# Side-chain swaps in a minibinder against a MarR family regulator

An arginine sits on a loop of the target, a DNA-binding MarR family transcriptional regulator from Actinomycetes, and meets a cluster of aspartates on a 67-residue minibinder. None of the binders here has been made or assayed, so all structures and effects on binding are predictions.

Target sequence: MNFNRFDSAGFVINWCARVFERRMAEALRPLGLAPAYLPPLLTLAATGGATQGELAKAVAIQQPTMALTLRRMERDGLVMRVPDKADQRRAIVRLTPKAEELVPRVEGLARSINEAAFEGLPDDAPAQLIDLLHRAAHNLERPEKG

Starting binder: SELKEIAERLAKAKTIEARERYLNLFFSKLGDPDDLLTWAIVDAIESPDEEFAAAVREMMKRLGLDD

Folding the sequences together gives this model.
């Protein structure tokens, strides 16, 4: 029996993610923001500050990759890193004023892309989709029996 | 040791992509690294080959992997 990839939830989810990512990258380019900057940017905007390890954990990115992203963001004037006075093994990362001013624009761009994606769909479609995707992701995050 | 073998391959990596890949592998085996160690090695990730290799050797020394 032939597998039709368009009947596969996994295929369609990954395809949709690539389309969203492409649209977001295009929208971010005039702002000088790489797509990889968004998870730490939005996390720091919500928390006011975090350690590098907390950021890596919050966005499910390995610590060296997060450190590299933060280094690039620091070079671009978006974050600052200072040693944590309470724990010298840690560093606190905070947004600069430049980055804080960009957050509402980034949120507006994300909102516009979501509105375009759900245009013509029932009003409750985004909430229902988000719920189903959370539940599917949760099922897959459980350890598998080998 | 497995960590030492990974670090030796890391020291020879010549592209940023390869360096990042081996760093992620190394730190997945190492566990909870301190931020300053991570900063030091990542700050060198775009350096010329000899400077990066020297940074890796310093990391190995701090972790007791250079014997």
């Amino acid at each position: 029996m032939n597998f039709n990839r368009f009947d596969s939830a996994g295929f369609v989810i990954n395809w949709c993610a690539r389309v969203f990512e492409r649209r977001m990258a295009e929208a971010l380019r005039p702002l000088g923001l790489a797509p990889a900057y968004l998870p730490p940017l939005l996390t720091l905007a919500a928390t006011g500050g975090a350690t590098q390890g907390e950021l890596a954990k919050a966005v499910a990115i390995q610590q060296p990759t997060m450190a590299l992203t933060l280094r690039r963001m620091e070079r671009d004037g978006l974050v600052m890193r200072v040693p944590d006075k309470a724990d010298q093994r840690r560093a606190i990362v905070r947004l600069t004023p430049k980055a804080e001013e960009l957050v509402p624009r980034v949120e507006g761009l994300a909102r516009s892309i979501n509105e375009a994606a759900f245009e013509g769909l029932p009003d409750d479609a985004p909430a229902q989709l988000i719920d189903l995707l959370h539940r599917a992701a949760h099922n897959l995050e459980r350890p598998e029996k080998g | 040791s497995e960590l030492k073998e990974i670090a030796e391959r890391l020291a020879k990596a010549k592209t940023i992509e390869a360096r990042e890949r081996y760093l992620n592998l190394f730190f997945s085996k190492l566990g909870d690294p301190d931020d300053l160690l991570t900063w030091a090695i990542v700050d060198a990730i775009e350096s010329p080959d000899e400077e990066f290799a020297a940074a890796v050797r310093e990391m190995m020394k701090r972790l007791g992997l250079d014997d």

That arginine is target Arg89, and the aspartates are binder Asp32, Asp34 and Asp35. The binder's second helix lies against target Pro64 and Thr65. Its third helix crosses target Ala67 and Leu68, bringing binder Asp43 and Glu46 to target Arg71, Arg75 and Arg81. Each step modifies the parent sequence, meaning the best design so far, and is compared with it.

## Step 1: Phe27→Pro

This swap is inferior by the score. Binder Phe27, in the second helix, rests against target Pro64, while the proline variant cannot be placed reliably. Proline removes the aromatic ring and a backbone hydrogen-bond donor, so both the packing and the helix may suffer.

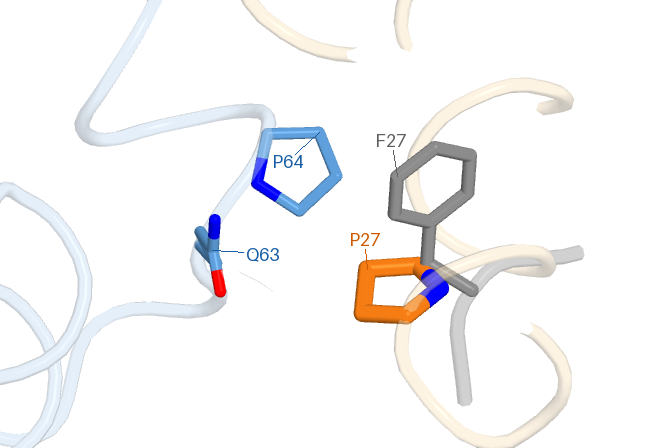
Phe27→Pro near target Gln63 and Pro64, with the old side chain gray, the new one orange and target residues blue. Each close-up shows one of several predicted models, with close polar atoms joined by dashes; the text goes by what most predictions agree on, which may be fewer bonds.

## Step 2: Glu46→Trp

Tryptophan is predicted to weaken binding greatly. Binder Glu46, on the loop after the third helix, forms a salt bridge with target Arg75. The variant has no dependable pose, which could reflect the lost charge, the added bulk or both.

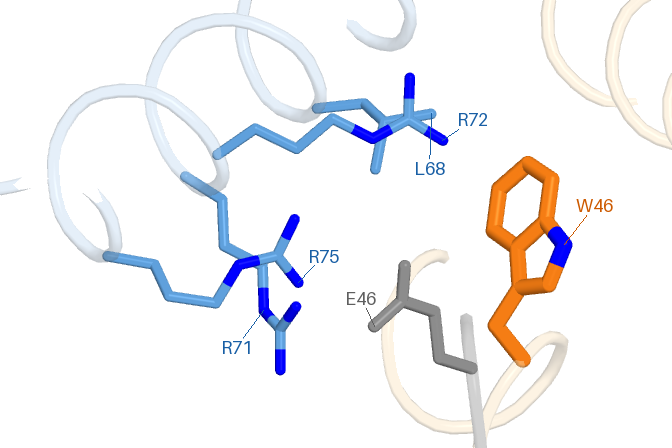
Glu46→Trp, overlaid on the parent's pose, near target Leu68, Arg71, Arg72 and Arg75.

## Step 3: Glu46→Gln

By the score, glutamine is also inferior. It is about the size of glutamate but cannot form a salt bridge with target Arg75, and the binder's placement is again uncertain. Charge therefore seems to matter even when shape is preserved.

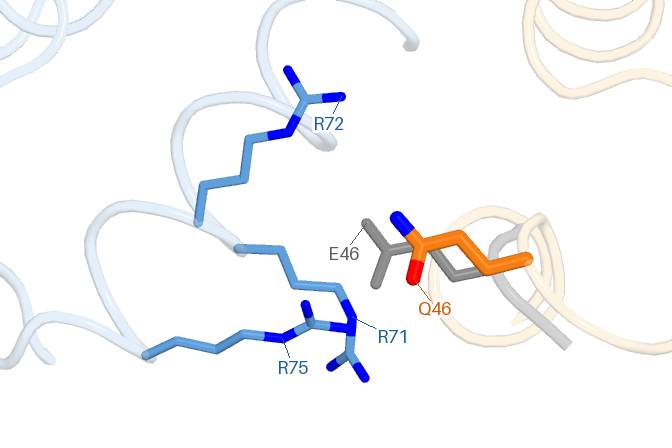
Glu46→Gln beside target Arg71, Arg72 and Arg75.

## Step 4: Leu36→Asn

The swap is predicted to strengthen binding greatly and enters the parent sequence. Binder Leu36, early in the third helix, only grazes target Gln88 and Arg89. Asparagine hydrogen-bonds to the Gln88 backbone, lies against Arg89 and shares a backbone-to-backbone hydrogen bond with it.

Elsewhere, binder Asp35 and Thr38 gain contacts with target Gln52, and binder Trp39 trades target Ala91 for Ala67. A polar side chain probably suits the loop's exposed backbone better than leucine does.

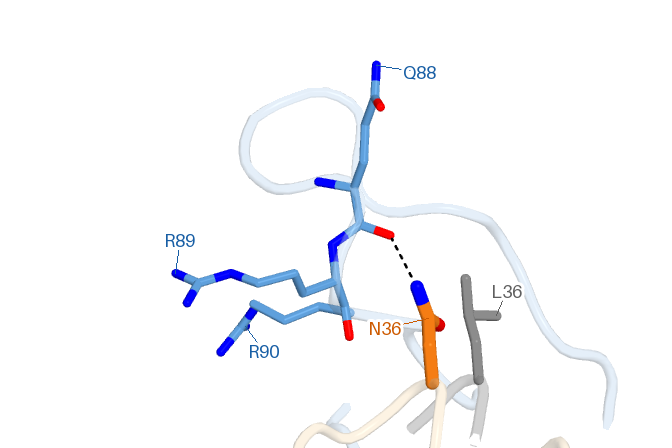
Leu36→Asn beside target Gln88, Arg89 and Arg90.

## Step 5: Glu46→Gln

On the new parent sequence, this swap is far inferior by the score. Binder Glu46 here pairs with both target Arg71 and Arg75, and the neutral variant finds no convincing placement. The additional salt bridge at stake may explain why the penalty exceeds that in step 3.

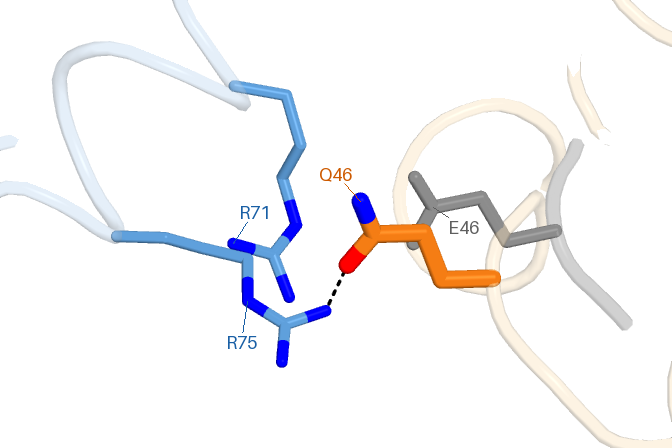
Glu46→Gln with target Arg71 and Arg75.

## Step 6: Asn24→Val

Predicted binding weakens sharply. From the second helix, binder Asn24 hydrogen-bonds to target Thr65 and its backbone, and touches Gln62 and Pro64. Valine has no polar side-chain group and is less suited to helices than many residues, plausible reasons why the variant lacks a reliable pose.

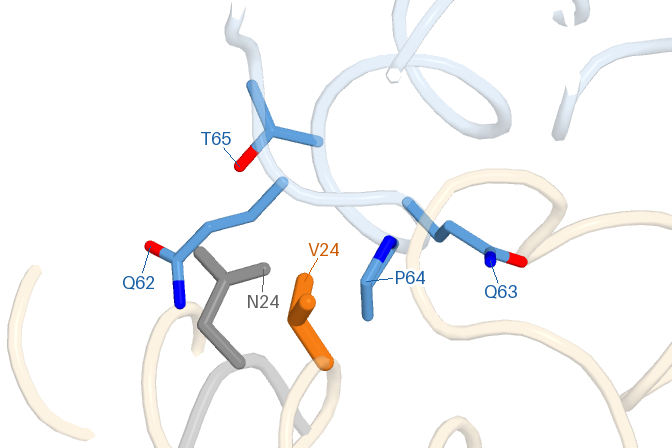
Asn24→Val, overlaid on the parent's pose, near target Gln62, Gln63, Pro64 and Thr65.

## Step 7: Asn36→Tyr + Trp39→Arg

The pair is far inferior by the score. Binder Tyr36 keeps the backbone hydrogen bond with target Arg89 but loses the one to Gln88. Binder Trp39 spreads across target Gln52, Ala67, Leu70 and Arg81, whereas arginine forms a salt bridge with Glu74 and sits close to the like-charged Arg81.

Binder Asp35 also rearranges, losing its bond to the target Ala91 backbone. Lost packing and repulsion may outweigh the new salt bridge, but neither swap is tested alone.

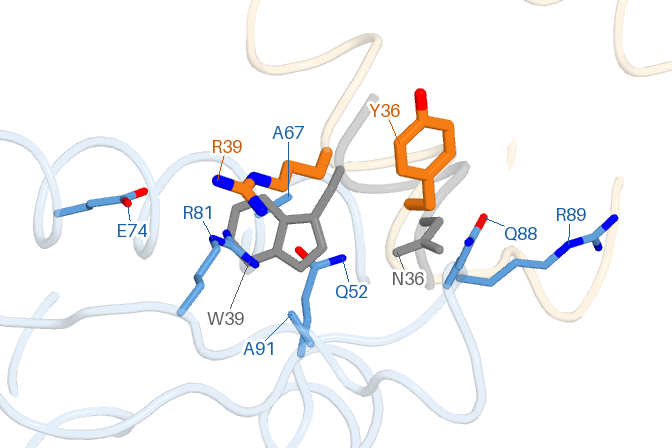
Asn36→Tyr + Trp39→Arg among target Gln52, Ala67, Glu74, Arg81, Gln88 and Arg89.

## Step 8: Thr38→Ile

Isoleucine is superior by the score and is carried forward. Binder Thr38, in the third helix, touches only target Gln52; isoleucine keeps that contact and also reaches Pro64. The larger hydrocarbon side chain likely helps by covering part of the nonpolar proline ring.

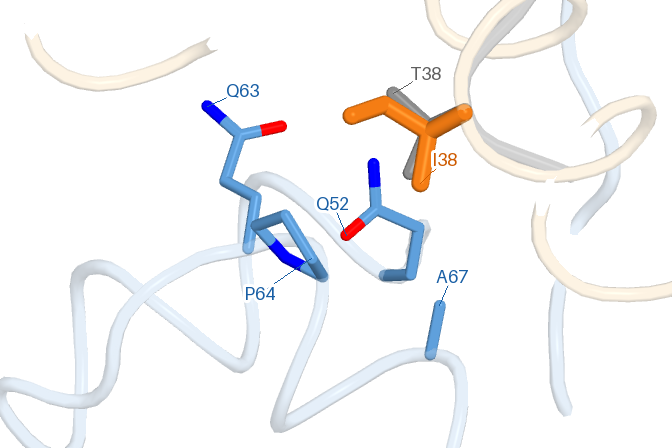
Thr38→Ile near target Gln52, Gln63, Pro64 and Ala67.

## Step 9: Asp35→Leu + Val42→Gln

Together these swaps are predicted to weaken binding severely. Binder Asp35 hydrogen-bonds to target Gln52 and the Ala91 backbone, while binder Val42 nestles against target Ala67, Leu68 and Arg71. The variant cannot be positioned with confidence. It puts hydrocarbon in a polar spot and an amide in a largely nonpolar one, and either mismatch could be responsible.

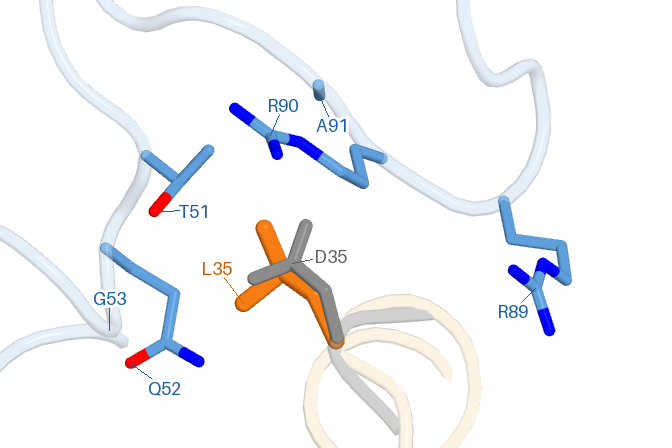
Asp35→Leu, overlaid on the parent's pose, near target Gln52, Arg89, Arg90 and Ala91.

## Step 10: Leu23→Ala + Ile45→Val

This pair is predicted to strengthen binding, and both swaps join the parent sequence. In the second helix, binder Ala23 still touches target Pro64, as leucine does. At the end of the third, Val45 only brushes target Leu68, against which isoleucine packs.

Binder Val42 meanwhile gains contact with target Pro64. Smaller side chains may let the helices settle differently, though the contacts do not clearly explain the gain and neither swap can take sole credit.

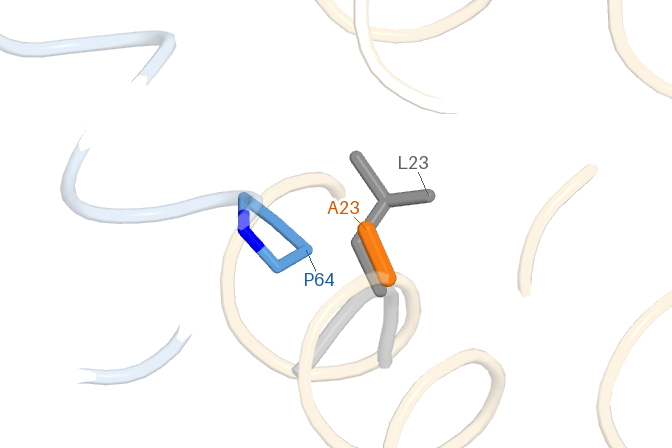
Leu23→Ala beside target Pro64.

## Step 11: Asn36→Val + Ile38→Ser

By the score, this variant is far inferior. Binder Asn36 lies along target Arg89, and binder Ile38 covers target Gln52, Gln63 and Pro64; with both replaced, no trustworthy pose emerges. Valine brings a nonpolar group back to the loop and serine offers little packing surface, so both may contribute.

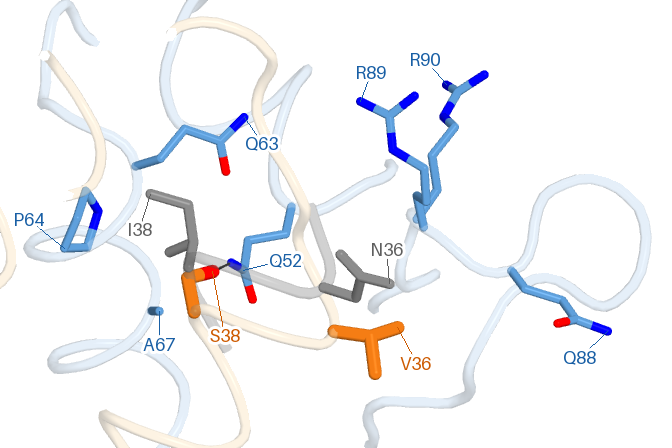
Asn36→Val + Ile38→Ser near target Gln52, Gln63, Pro64, Gln88 and Arg89.

## Step 12: Ala53→Val

Predicted binding is essentially unchanged, and the parent sequence keeps alanine. Binder position 53 lies in the fourth helix, where neither side chain makes lasting contact with the target, so the extra bulk presumably has little bearing on the interface.

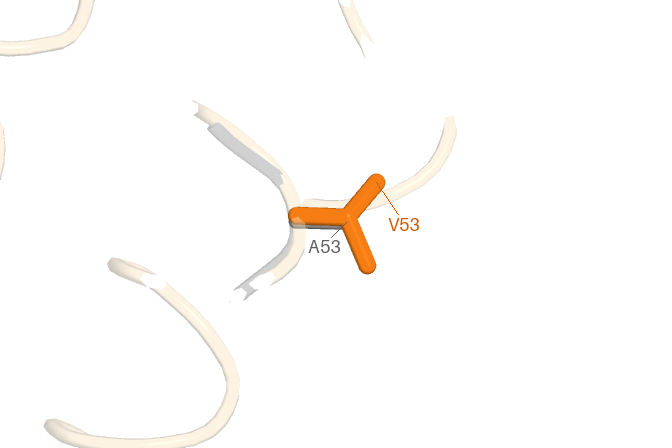
Ala53→Val, with no target residue close enough to be drawn.

## Step 13: Asp35→Ser

Serine is far inferior by the score. At the start of the binder's third helix, it keeps the hydrogen bond to target Gln52 and the contact with Arg90, but not the bond to the Ala91 backbone. Binder Asn24, Pro33 and Ile38 also lose contacts, suggesting that aspartate helps align the wider interface.

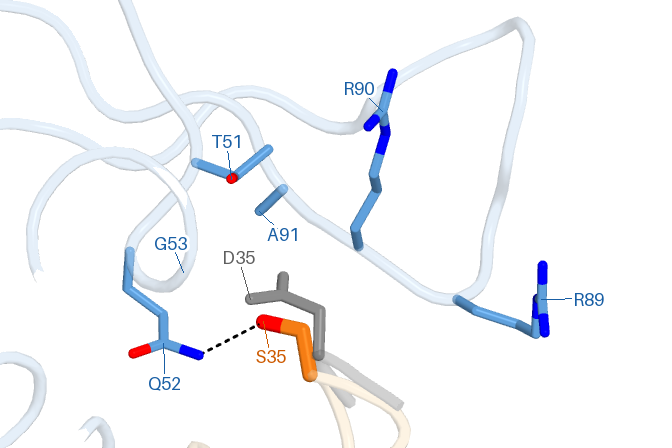
Asp35→Ser among target Thr51, Gln52, Gly53, Arg89, Arg90 and Ala91.

## Step 14: Asp34→Gly + Asp43→Leu

A large weakening of binding is predicted. Binder Asp34, in a loop, forms a salt bridge with target Arg89, and binder Asp43, in the third helix, pairs with target Arg71 and Arg81. Without them the binding pose is uncertain. Lost charge pairing is a likely cause, although each swap's share is unknown.

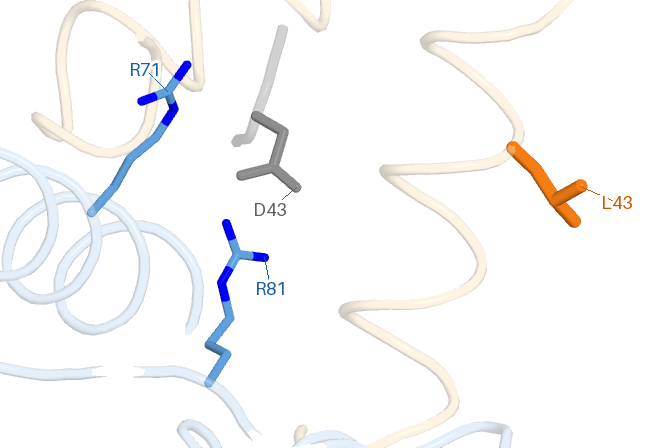
Asp43→Leu, overlaid on the parent's pose, with target Arg71 and Arg81.

## Step 15: Asp35→Gly

Glycine proves inferior by the score. It lacks aspartate's hydrogen bonds to target Gln52 and Ala91, and only skims Gln52 and Arg89. Binder Asn24 loses its bond to target Gln62, and binder Ile38 leaves target Pro64. This again suggests an aligning role for aspartate, but the contacts do not explain why glycine costs less than serine.

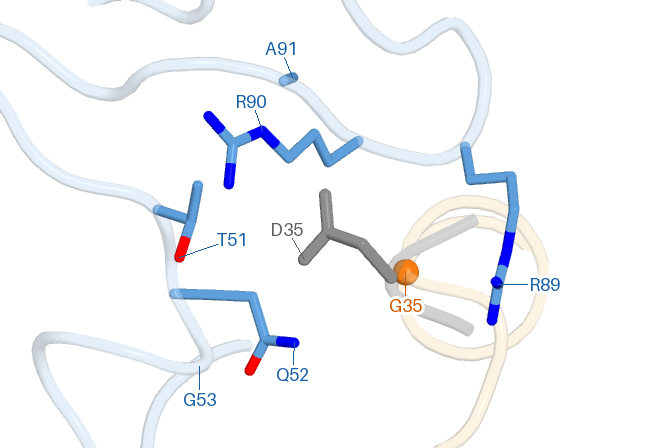
Asp35→Gly near target Gln52, Arg89, Arg90 and Ala91.

## Step 16: Glu20→Pro

The swap is predicted to weaken binding by a wide margin. Binder Glu20 hydrogen-bonds to target Thr65 and leans on Leu68, whereas the variant has no well-defined placement. Proline cannot supply that side-chain bond and may also distort the second helix.

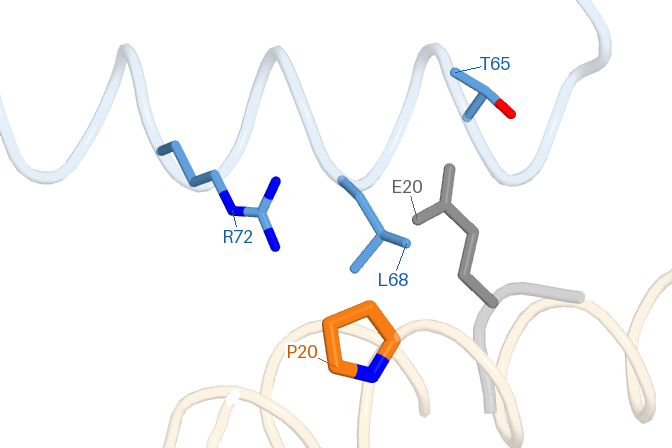
Glu20→Pro beside target Thr65, Leu68 and Arg72.

## Step 17: Asn36→Glu

Glutamate is about level by the score, so asparagine stays. Binder Glu36 still lies against target Arg89 but lacks the backbone hydrogen bond, which therefore seems dispensable. The bond to target Gln88 from step 4 is already absent in this parent sequence, so polarity may matter more here than any particular bond.

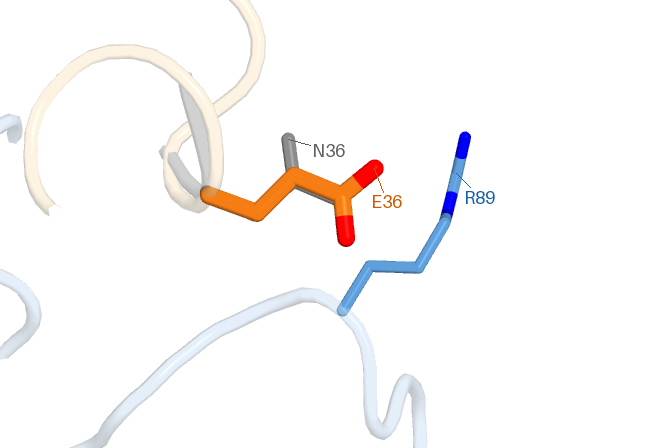
Asn36→Glu beside target Arg89.

## The resulting design: Leu23→Ala + Leu36→Asn + Thr38→Ile + Ile45→Val

The best design overall comes from step 10. It is far superior to the starting binder by the score, and its interface is predicted with confidence.

Final binder: SELKEIAERLAKAKTIEARERYANLFFSKLGDPDDNLIWAIVDAVESPDEEFAAAVREMMKRLGLDD

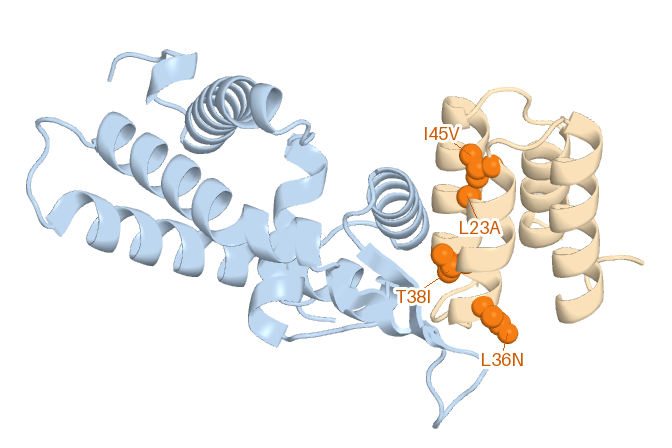
The whole final complex, with the target pale blue, the binder pale orange and side chains that differ from the start as orange spheres.

## What this target wants from a binder

The predictions favor acidic side chains facing the target's arginines: binder Glu46 at Arg75, Asp43 at Arg71 and Arg81, and Asp34 at Arg89. The case for Glu46 is clearest, since those two aspartates are only replaced together. Near the target's Arg89 loop, the models prefer aspartate at binder position 35 and a polar residue, asparagine or glutamate, at 36.

Across target Pro64, Ala67 and Leu68, the favored binder presents a nonpolar face of Phe27, Ile38, Trp39 and Val42, flanked by the smaller Ala23 and Val45. Binder Glu20 and Asn24 add hydrogen bonds to target Thr65.

The predictions argue against proline in the second helix, neutral replacements for the salt-bridging acids, valine at position 24 and a shortened side chain at 35. On the less direct evidence of paired swaps, they also disfavor polar residues at 38 and 42 and a positive charge beside target Arg81.